# Minibinder design review: bacterial CMP deaminase

The target is a bacterial CMP deaminase.

Target sequence: MKDELTWDELFILQASLIAQKSKDPSTKVGCVIVNDDNVILSTGFNGFPRGIEEDWNDRWKRPEKYHWVEHAERNAIFNAARVGVSLNNSRAYLNWEPKPCADCTRALIQAGIKEVIGPNRPFAGVGAGKHYSIEHAEQMLREAGVRVRYFDLPPDLSEPPF

Starting binder sequence: RASVFAIQRDGVLKIKTTLGQKFRVEDGVVIDLNKDEVVARMPNVEPLDADVLKEDGKDVLNIYPAGEDEPIAKVVLD

Modelled complex:
Amino acid sequence: MKDELTWDELFILQASLIAQKSKDPSTKVGCVIVNDDNVILSTGFNGFPRGIEEDWNDRWKRPEKYHWVEHAERNAIFNAARVGVSLNNSRAYLNWEPKPCADCTRALIQAGIKEVIGPNRPFAGVGAGKHYSIEHAEQMLREAGVRVRYFDLPPDLSEPPF
Amino acid sequence: RASVFAIQRDGVLKIKTTLGQKFRVEDGVVIDLNKDEVVARMPNVEPLDADVLKEDGKDVLNIYPAGEDEPIAKVVLD
């Protein structure tokens, strides 16, 4: 283990740690949003909205889960909204490759987030759902001037903490 | 509640469950890496997705073609 983490390493690992709160039986996603002073503004993980019963196995089965689950990015944005924290000019870290879906992309843009960062860690299920809109998401990010940055984690940090 | 961490890269799906099991899916073959055994065979399709769900009281690893609701392979976990 190296003596000191870089800021990118720290925030990607924190996104991985936040993701451990997710009850998703497939992909656990975390999001950490920070400002230019490296202050954490918000966090989120994928899961059902607050107060919605998550311990019911049938709600996690496909395709039913897609009616209940909220994405880590959108949860992080709404967590900031709940406490009145501006995300303007901030950057968002994910524990997976930085390919937000179209819905999350629109939310990131409207919140004023200027950069999305994640490891070169492709998750299974890329292209899930019949309305896969990664192409539209990528176009919106380009038009809005939102930077997308892949960060190469060292081999010893690239595995999940399982 | 059991879950998976799954990475698909260069035609290989690597799966680690929160229960500590590890699997490799390559060329339509599902290998349990802890036991060094083939545990399932399936059509060779990409990309894939996975989850672990309770079925009749048992944890079951399901493997799907990405974007599909029906699994093409199932492995009952010990």

Every structure and effect described here comes from computational prediction, not from measurement.

## Strand 1 and the contacts around Arg62

The Q8F mutant shows essentially unchanged predicted binding, so the starting design remains the baseline. On binder strand 1, glutamine and phenylalanine alike only graze the target's Pro122 and Ala124, which probably leaves the ring little to bury. Binder Ala6 loses its backbone hydrogen bond to target Ala124 at no evident cost.

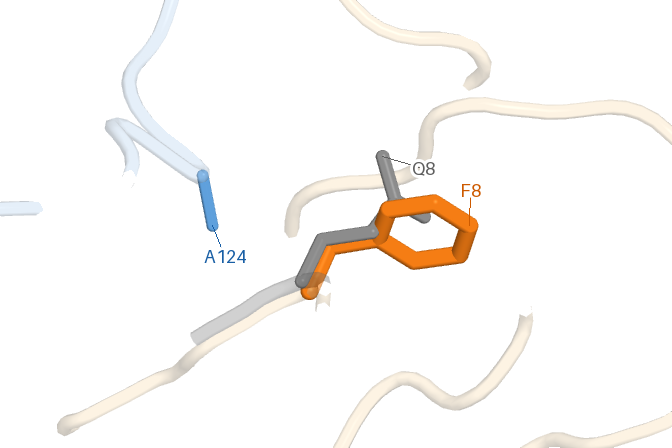
Q8F near target Ala124, with the old side chain in gray, the new one in orange and target residues in blue. Here and below, any dashes link polar atoms that lie close in one sampled model; only those that persist from model to model count as bonds in the text.

Combining F5W, D51E and G67S sharply reduces predicted binding, and no reliable pose emerges. In the baseline, binder Phe5 nestles against the target's Trp96, Arg121, Pro160 and Phe162, while binder Asp51 on strand 6 forms a salt bridge with target Arg62. Larger side chains may fit these places poorly, though the swaps cannot be judged separately. The binder's Gly67 loop position makes only marginal contact.

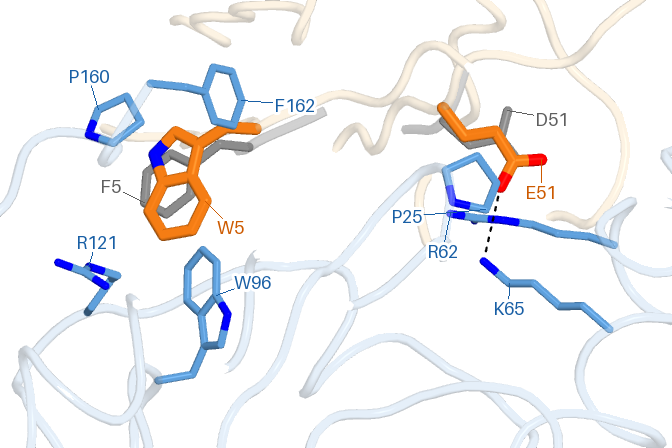
F5W and D51E, with target residues including Arg62, Trp96 and Phe162.

Next to the baseline, the D49A, D51E, L53I mutant is predicted to bind far worse, again without a dependable pose. All three swaps lie on strand 6. Alanine removes one of two carboxylates paired with target Arg62, and glutamate lengthens the other. Isoleucine reshapes a side chain resting on the target's Pro25, Trp60 and Lys61. Any of these could contribute.

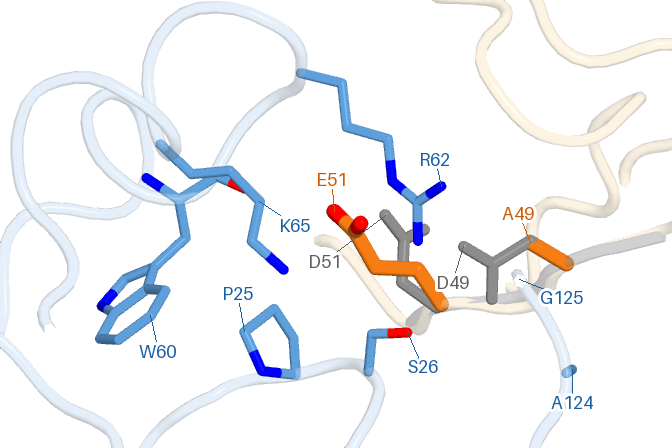
D51E and D49A laid onto the earlier pose, near target Ser26, Arg62 and Gly125.

With R1S, K54T and Y64D, affinity is estimated to fall far below the baseline's, and the model cannot place the binder with confidence. The shorter side chains would plausibly give up binder Arg1's packing on target Lys23 and Trp60, and binder Tyr64's on target Arg62. Binder Lys54 bonds to target Asn57 through its backbone, so that swap's role is less clear.

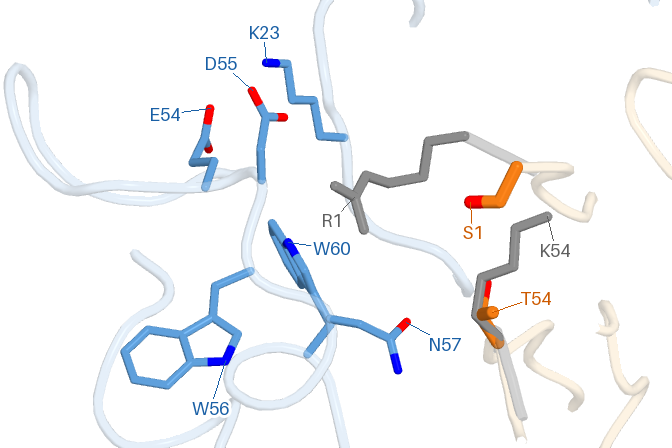
R1S and K54T laid onto the earlier pose, near target Lys23, Asn57 and Trp60.

## The N-terminus and the loops

The mutant carrying R1M, L13F and Q21N outperforms the baseline in the prediction and replaces it. Binder Met1 keeps the contact with target Trp60 and trades Lys23 for Pro25, two rings that suit a flexible, nonpolar side chain. Binder Phe13 only brushes target Ala124, and Asn21 has no consistent contact. Elsewhere, binder Lys16 exchanges packing on target Phe162 for a salt bridge with Glu159. Met1 is a plausible contributor, but its effect is not isolated.

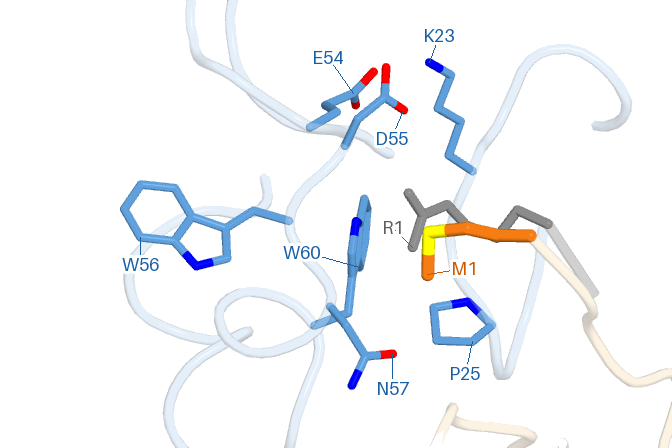
R1M beside target Lys23, Pro25 and Trp60.

The pair V4T and I31V far underperforms the new baseline in the model and yields no trustworthy pose. Binder Val4 had packed on target Ser26 and bonded to Pro25, backbone to backbone, while binder Ile31 had no lasting target contact. The contacts do not explain so large a loss from such modest swaps.

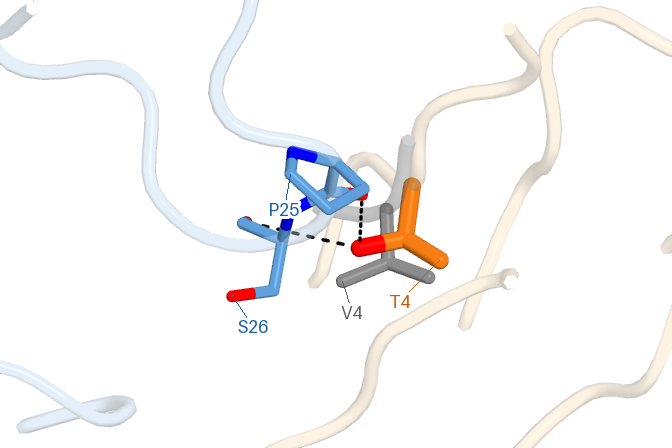
V4T beside target Pro25 and Ser26.

The P47D, G67I mutant shows poorer predicted binding. In the binder's loops, Asp47 gives up proline's packing on target Ala128, and Ile67 picks that contact up. Binder Asp69 also loses a hydrogen bond to target His131. Replacing proline and glycine, both distinctive in backbone geometry, may unsettle these loops.

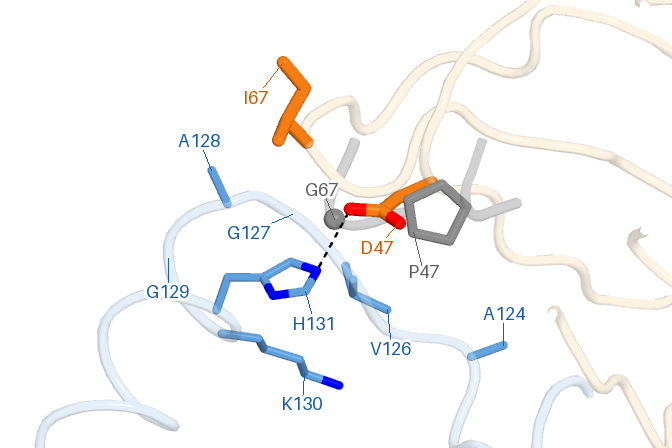
G67I and P47D near target Ala128, Lys130 and His131.

## Position 50 and the aromatic patch

A50L alone causes a large drop in predicted binding. On strand 6, the leucine's backbone keeps its hydrogen bond to target Ser26 and adds one to Arg62. Strand 1 suffers, however: binder Ser3 and Val4 lose hydrogen bonds to target Ser26 and Pro25 respectively, and binder Ile7 comes off target Arg121. The added bulk may shift how the binder sits.

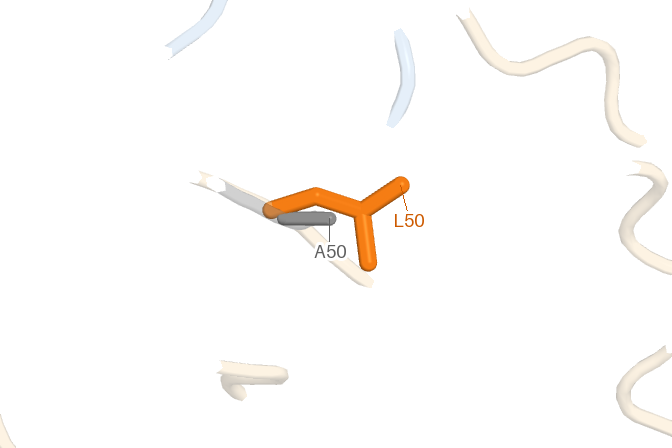
A50L, with no target residue close enough to be drawn.

Against the baseline, the F5Y, T18S, D49G mutant is expected to bind much worse. Binder Tyr5 retains target Trp96 and Phe162 and hydrogen-bonds to Arg121, but no longer packs on Arg121 or Pro160. Binder Ser18, lacking threonine's methyl, leaves target Phe162, and Gly49 forfeits the salt bridge to target Arg62. A new salt bridge from binder Glu68 to target Lys130 apparently cannot offset these combined losses.

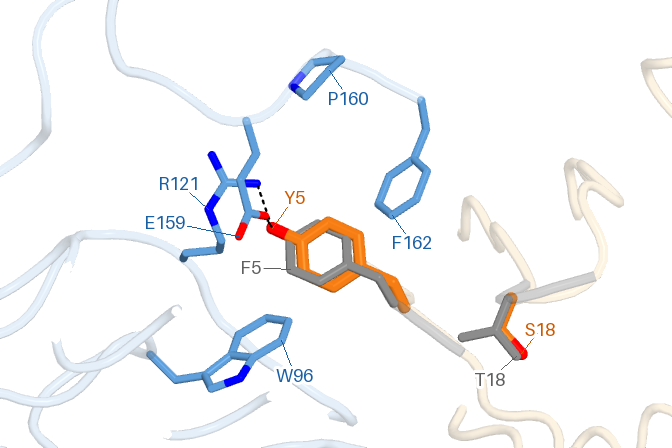
F5Y and T18S near target Trp96, Arg121, Pro160 and Phe162.

## Strands 1 and 2

The K14T mutant's affinity is estimated to be higher than the baseline's, and the swap is carried forward. Neither side chain at this strand 2 position touches the target consistently, and binder Val4 loses its backbone bond to target Pro25, so the contacts do not account for the gain. Threonine favors β-strands and might steady the binder's fold.

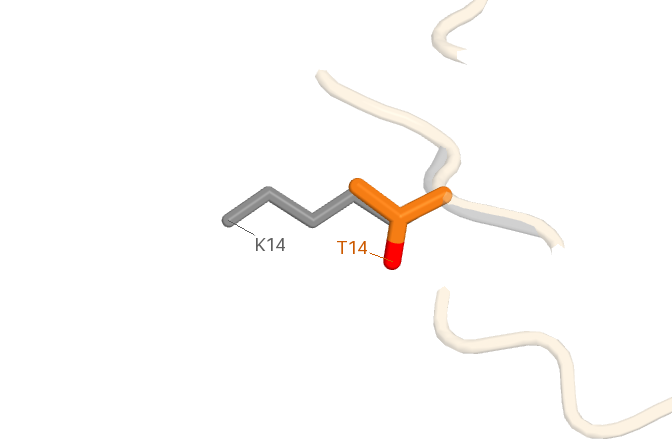
K14T, with no target residue near enough to be shown.

Together, V4T and Q8F outperform the baseline in the prediction, and both are kept. Binder Thr4 retains valine's backbone pairing with target Ser26 and replaces packing there with another hydrogen bond to that residue's backbone, which its hydroxyl makes possible. Binder Ser3 loses its own bond to target Ser26, and binder Phe8 still only skims target Pro122. Neither swap brought a gain in its earlier mutant, so their value seems to depend on the surrounding sequence.

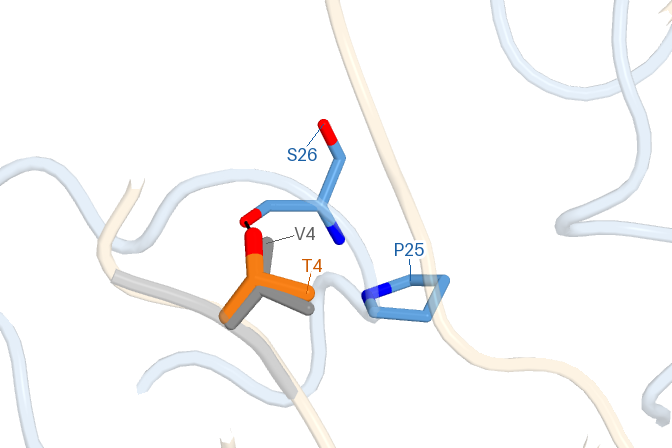
V4T next to target Pro25 and Ser26.

Modelled with T17S and A66S, the binder falls far short of the baseline. Position 17 on strand 2 stays at the fringe of target Phe162, while the loop's new Ser66 settles against target Gly125. Binder Ile7 loses its packing on target Trp96, which may matter, but the local changes do little to explain the size of the drop.

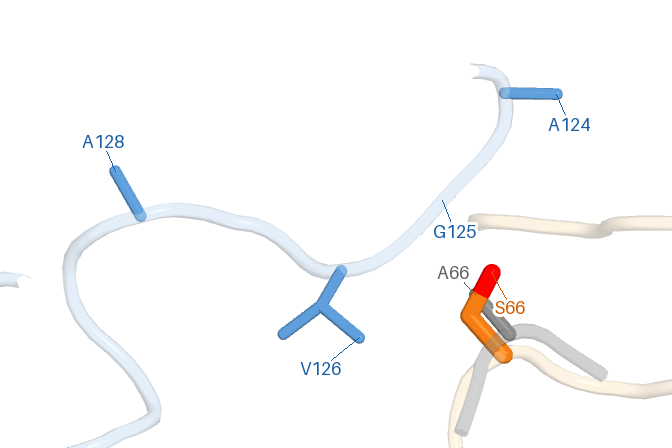
A66S near target Ala124, Gly125 and Ala128.

The M1R, T4V, F8Q mutant, which restores three starting residues, shows weaker predicted binding. Binder Arg1 leaves target Pro25 and Trp60 for Lys23 and the backbone of Asp55. Binder Val4 loses threonine's extra hydrogen bond, Gln8 remains peripheral, and Ile7 comes off target Trp96. The result supports Met1, Thr4 and Phe8 as a group without ranking them.

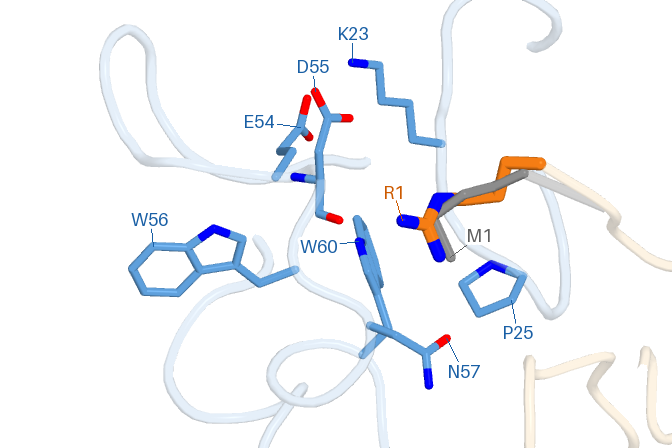
M1R among target Lys23, Pro25, Asp55 and Trp60.

## Strand 6 and the flanking loops

Predicted binding decreases steeply with L48Q and L53I. Binder Gln48 makes only glancing contacts around target Ala124, and Ile53 touches the same target residues as leucine: Pro25, Trp60 and Lys61. Apart from binder Ile7 losing target Trp96, the contacts offer little explanation. Both mutants containing L53I fare badly, but neither tests it alone.

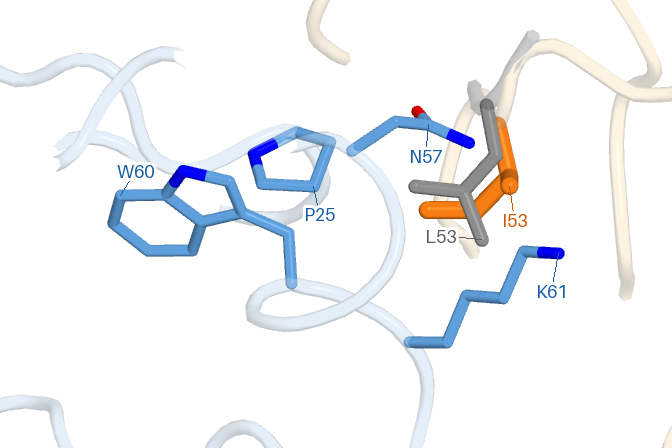
L53I beside target Pro25, Trp60 and Lys61.

Compared with the baseline, the M1E, A50Y, V52R mutant is predicted to bind far more weakly. The charged binder Glu1 abandons target Pro25 and Trp60. Binder Tyr50 adds packing on target Ser26 and Ala124, and Arg52 preserves the backbone bond to target Pro25. Yet binder Ser3 and Thr4 lose contacts along the target's Asp24–Ser26 loop. As with A50L, bulk at position 50 coincides with a loosened strand 1.

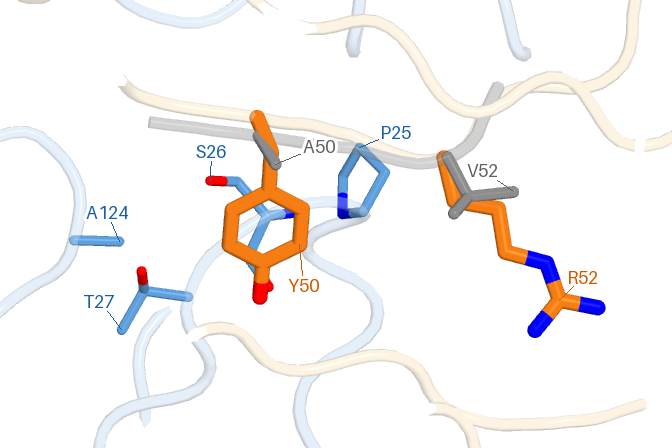
A50Y and V52R near target Pro25, Ser26 and Ala124.

For T18M with D69M, estimated affinity is much lower than the baseline's. Binder Met18 still rests on target Phe162. Binder Met69 keeps target Pro63 and gains Tyr66, but loses aspartate's packing on Arg62 and its salt bridge with Lys130. Removing an acid between two basic target residues is the likelier cause, though the swaps are not separated.

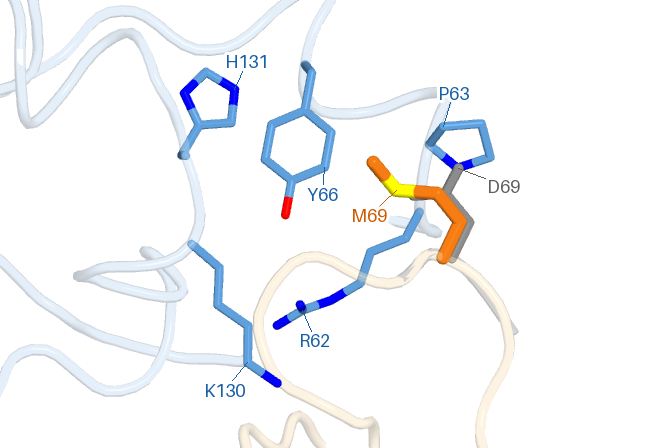
D69M among target Arg62, Pro63, Tyr66 and Lys130.

A50P far underperforms the baseline in the model, with no credible pose. Binder Ala50 hydrogen-bonds to target Ser26 and Arg62 through its backbone. Proline has no amide hydrogen and restricts backbone shape, so it probably disrupts this arrangement.

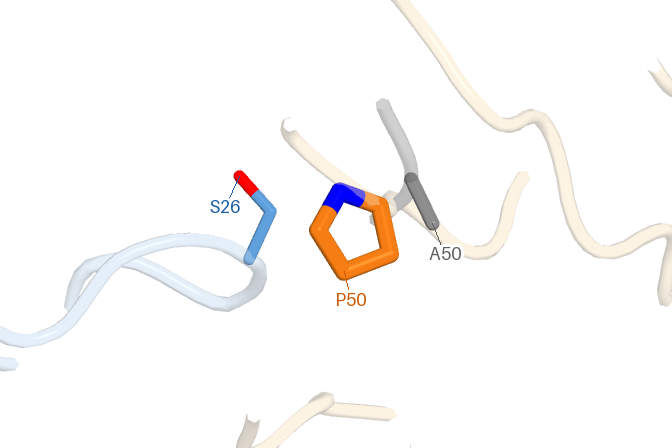
A50P beside target Ser26.

## What the target wants

The best design carries R1M, V4T, Q8F, L13F, K14T and Q21N. It is predicted to bind far better than the starting design, with a confidently modelled interface.

Best binder sequence: MASTFAIFRDGVFTIKTTLGNKFRVEDGVVIDLNKDEVVARMPNVEPLDADVLKEDGKDVLNIYPAGEDEPIAKVVLD

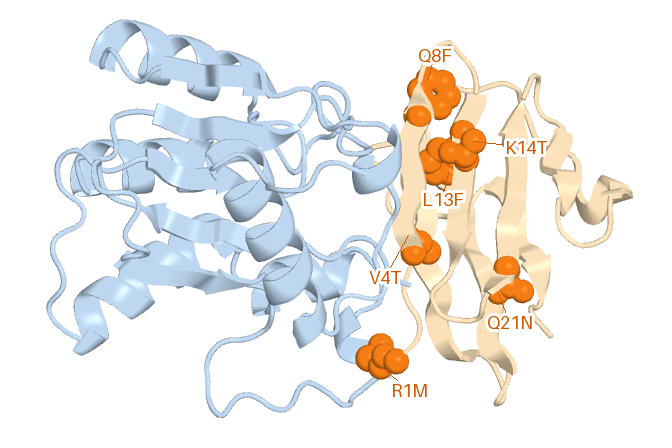
The whole final complex, with the target in pale blue, the binder in pale orange and side chains that differ from the start as orange spheres.

The predictions favor a binder that holds the target's Asp24–Ser26 loop through hydrogen bonds from Ser3, Thr4, Ala50 and Val52. Binder position 50 should stay small, since leucine and proline each cause large predicted losses on their own.

They also favor nonpolar packing on two patches: binder Met1 and Leu53 against target Pro25 and Trp60, and binder Phe5, Ile7 and Thr18 across the target's Trp96, Arg121, Pro122 and Phe162 surface. Complementary charges complete the interface, with binder Asp49 and Asp51 on target Arg62, binder Asp69 on target Lys130, and binder Lys16 on target Glu159. Binder Thr14 is worth keeping despite its lack of steady contact.

The predictions argue against removing or lengthening those aspartates, enlarging binder Phe5, or placing a charge at position 1, although that evidence comes from combined swaps. New local contacts deserve caution whenever they come at the expense of strand 1's hold on the target.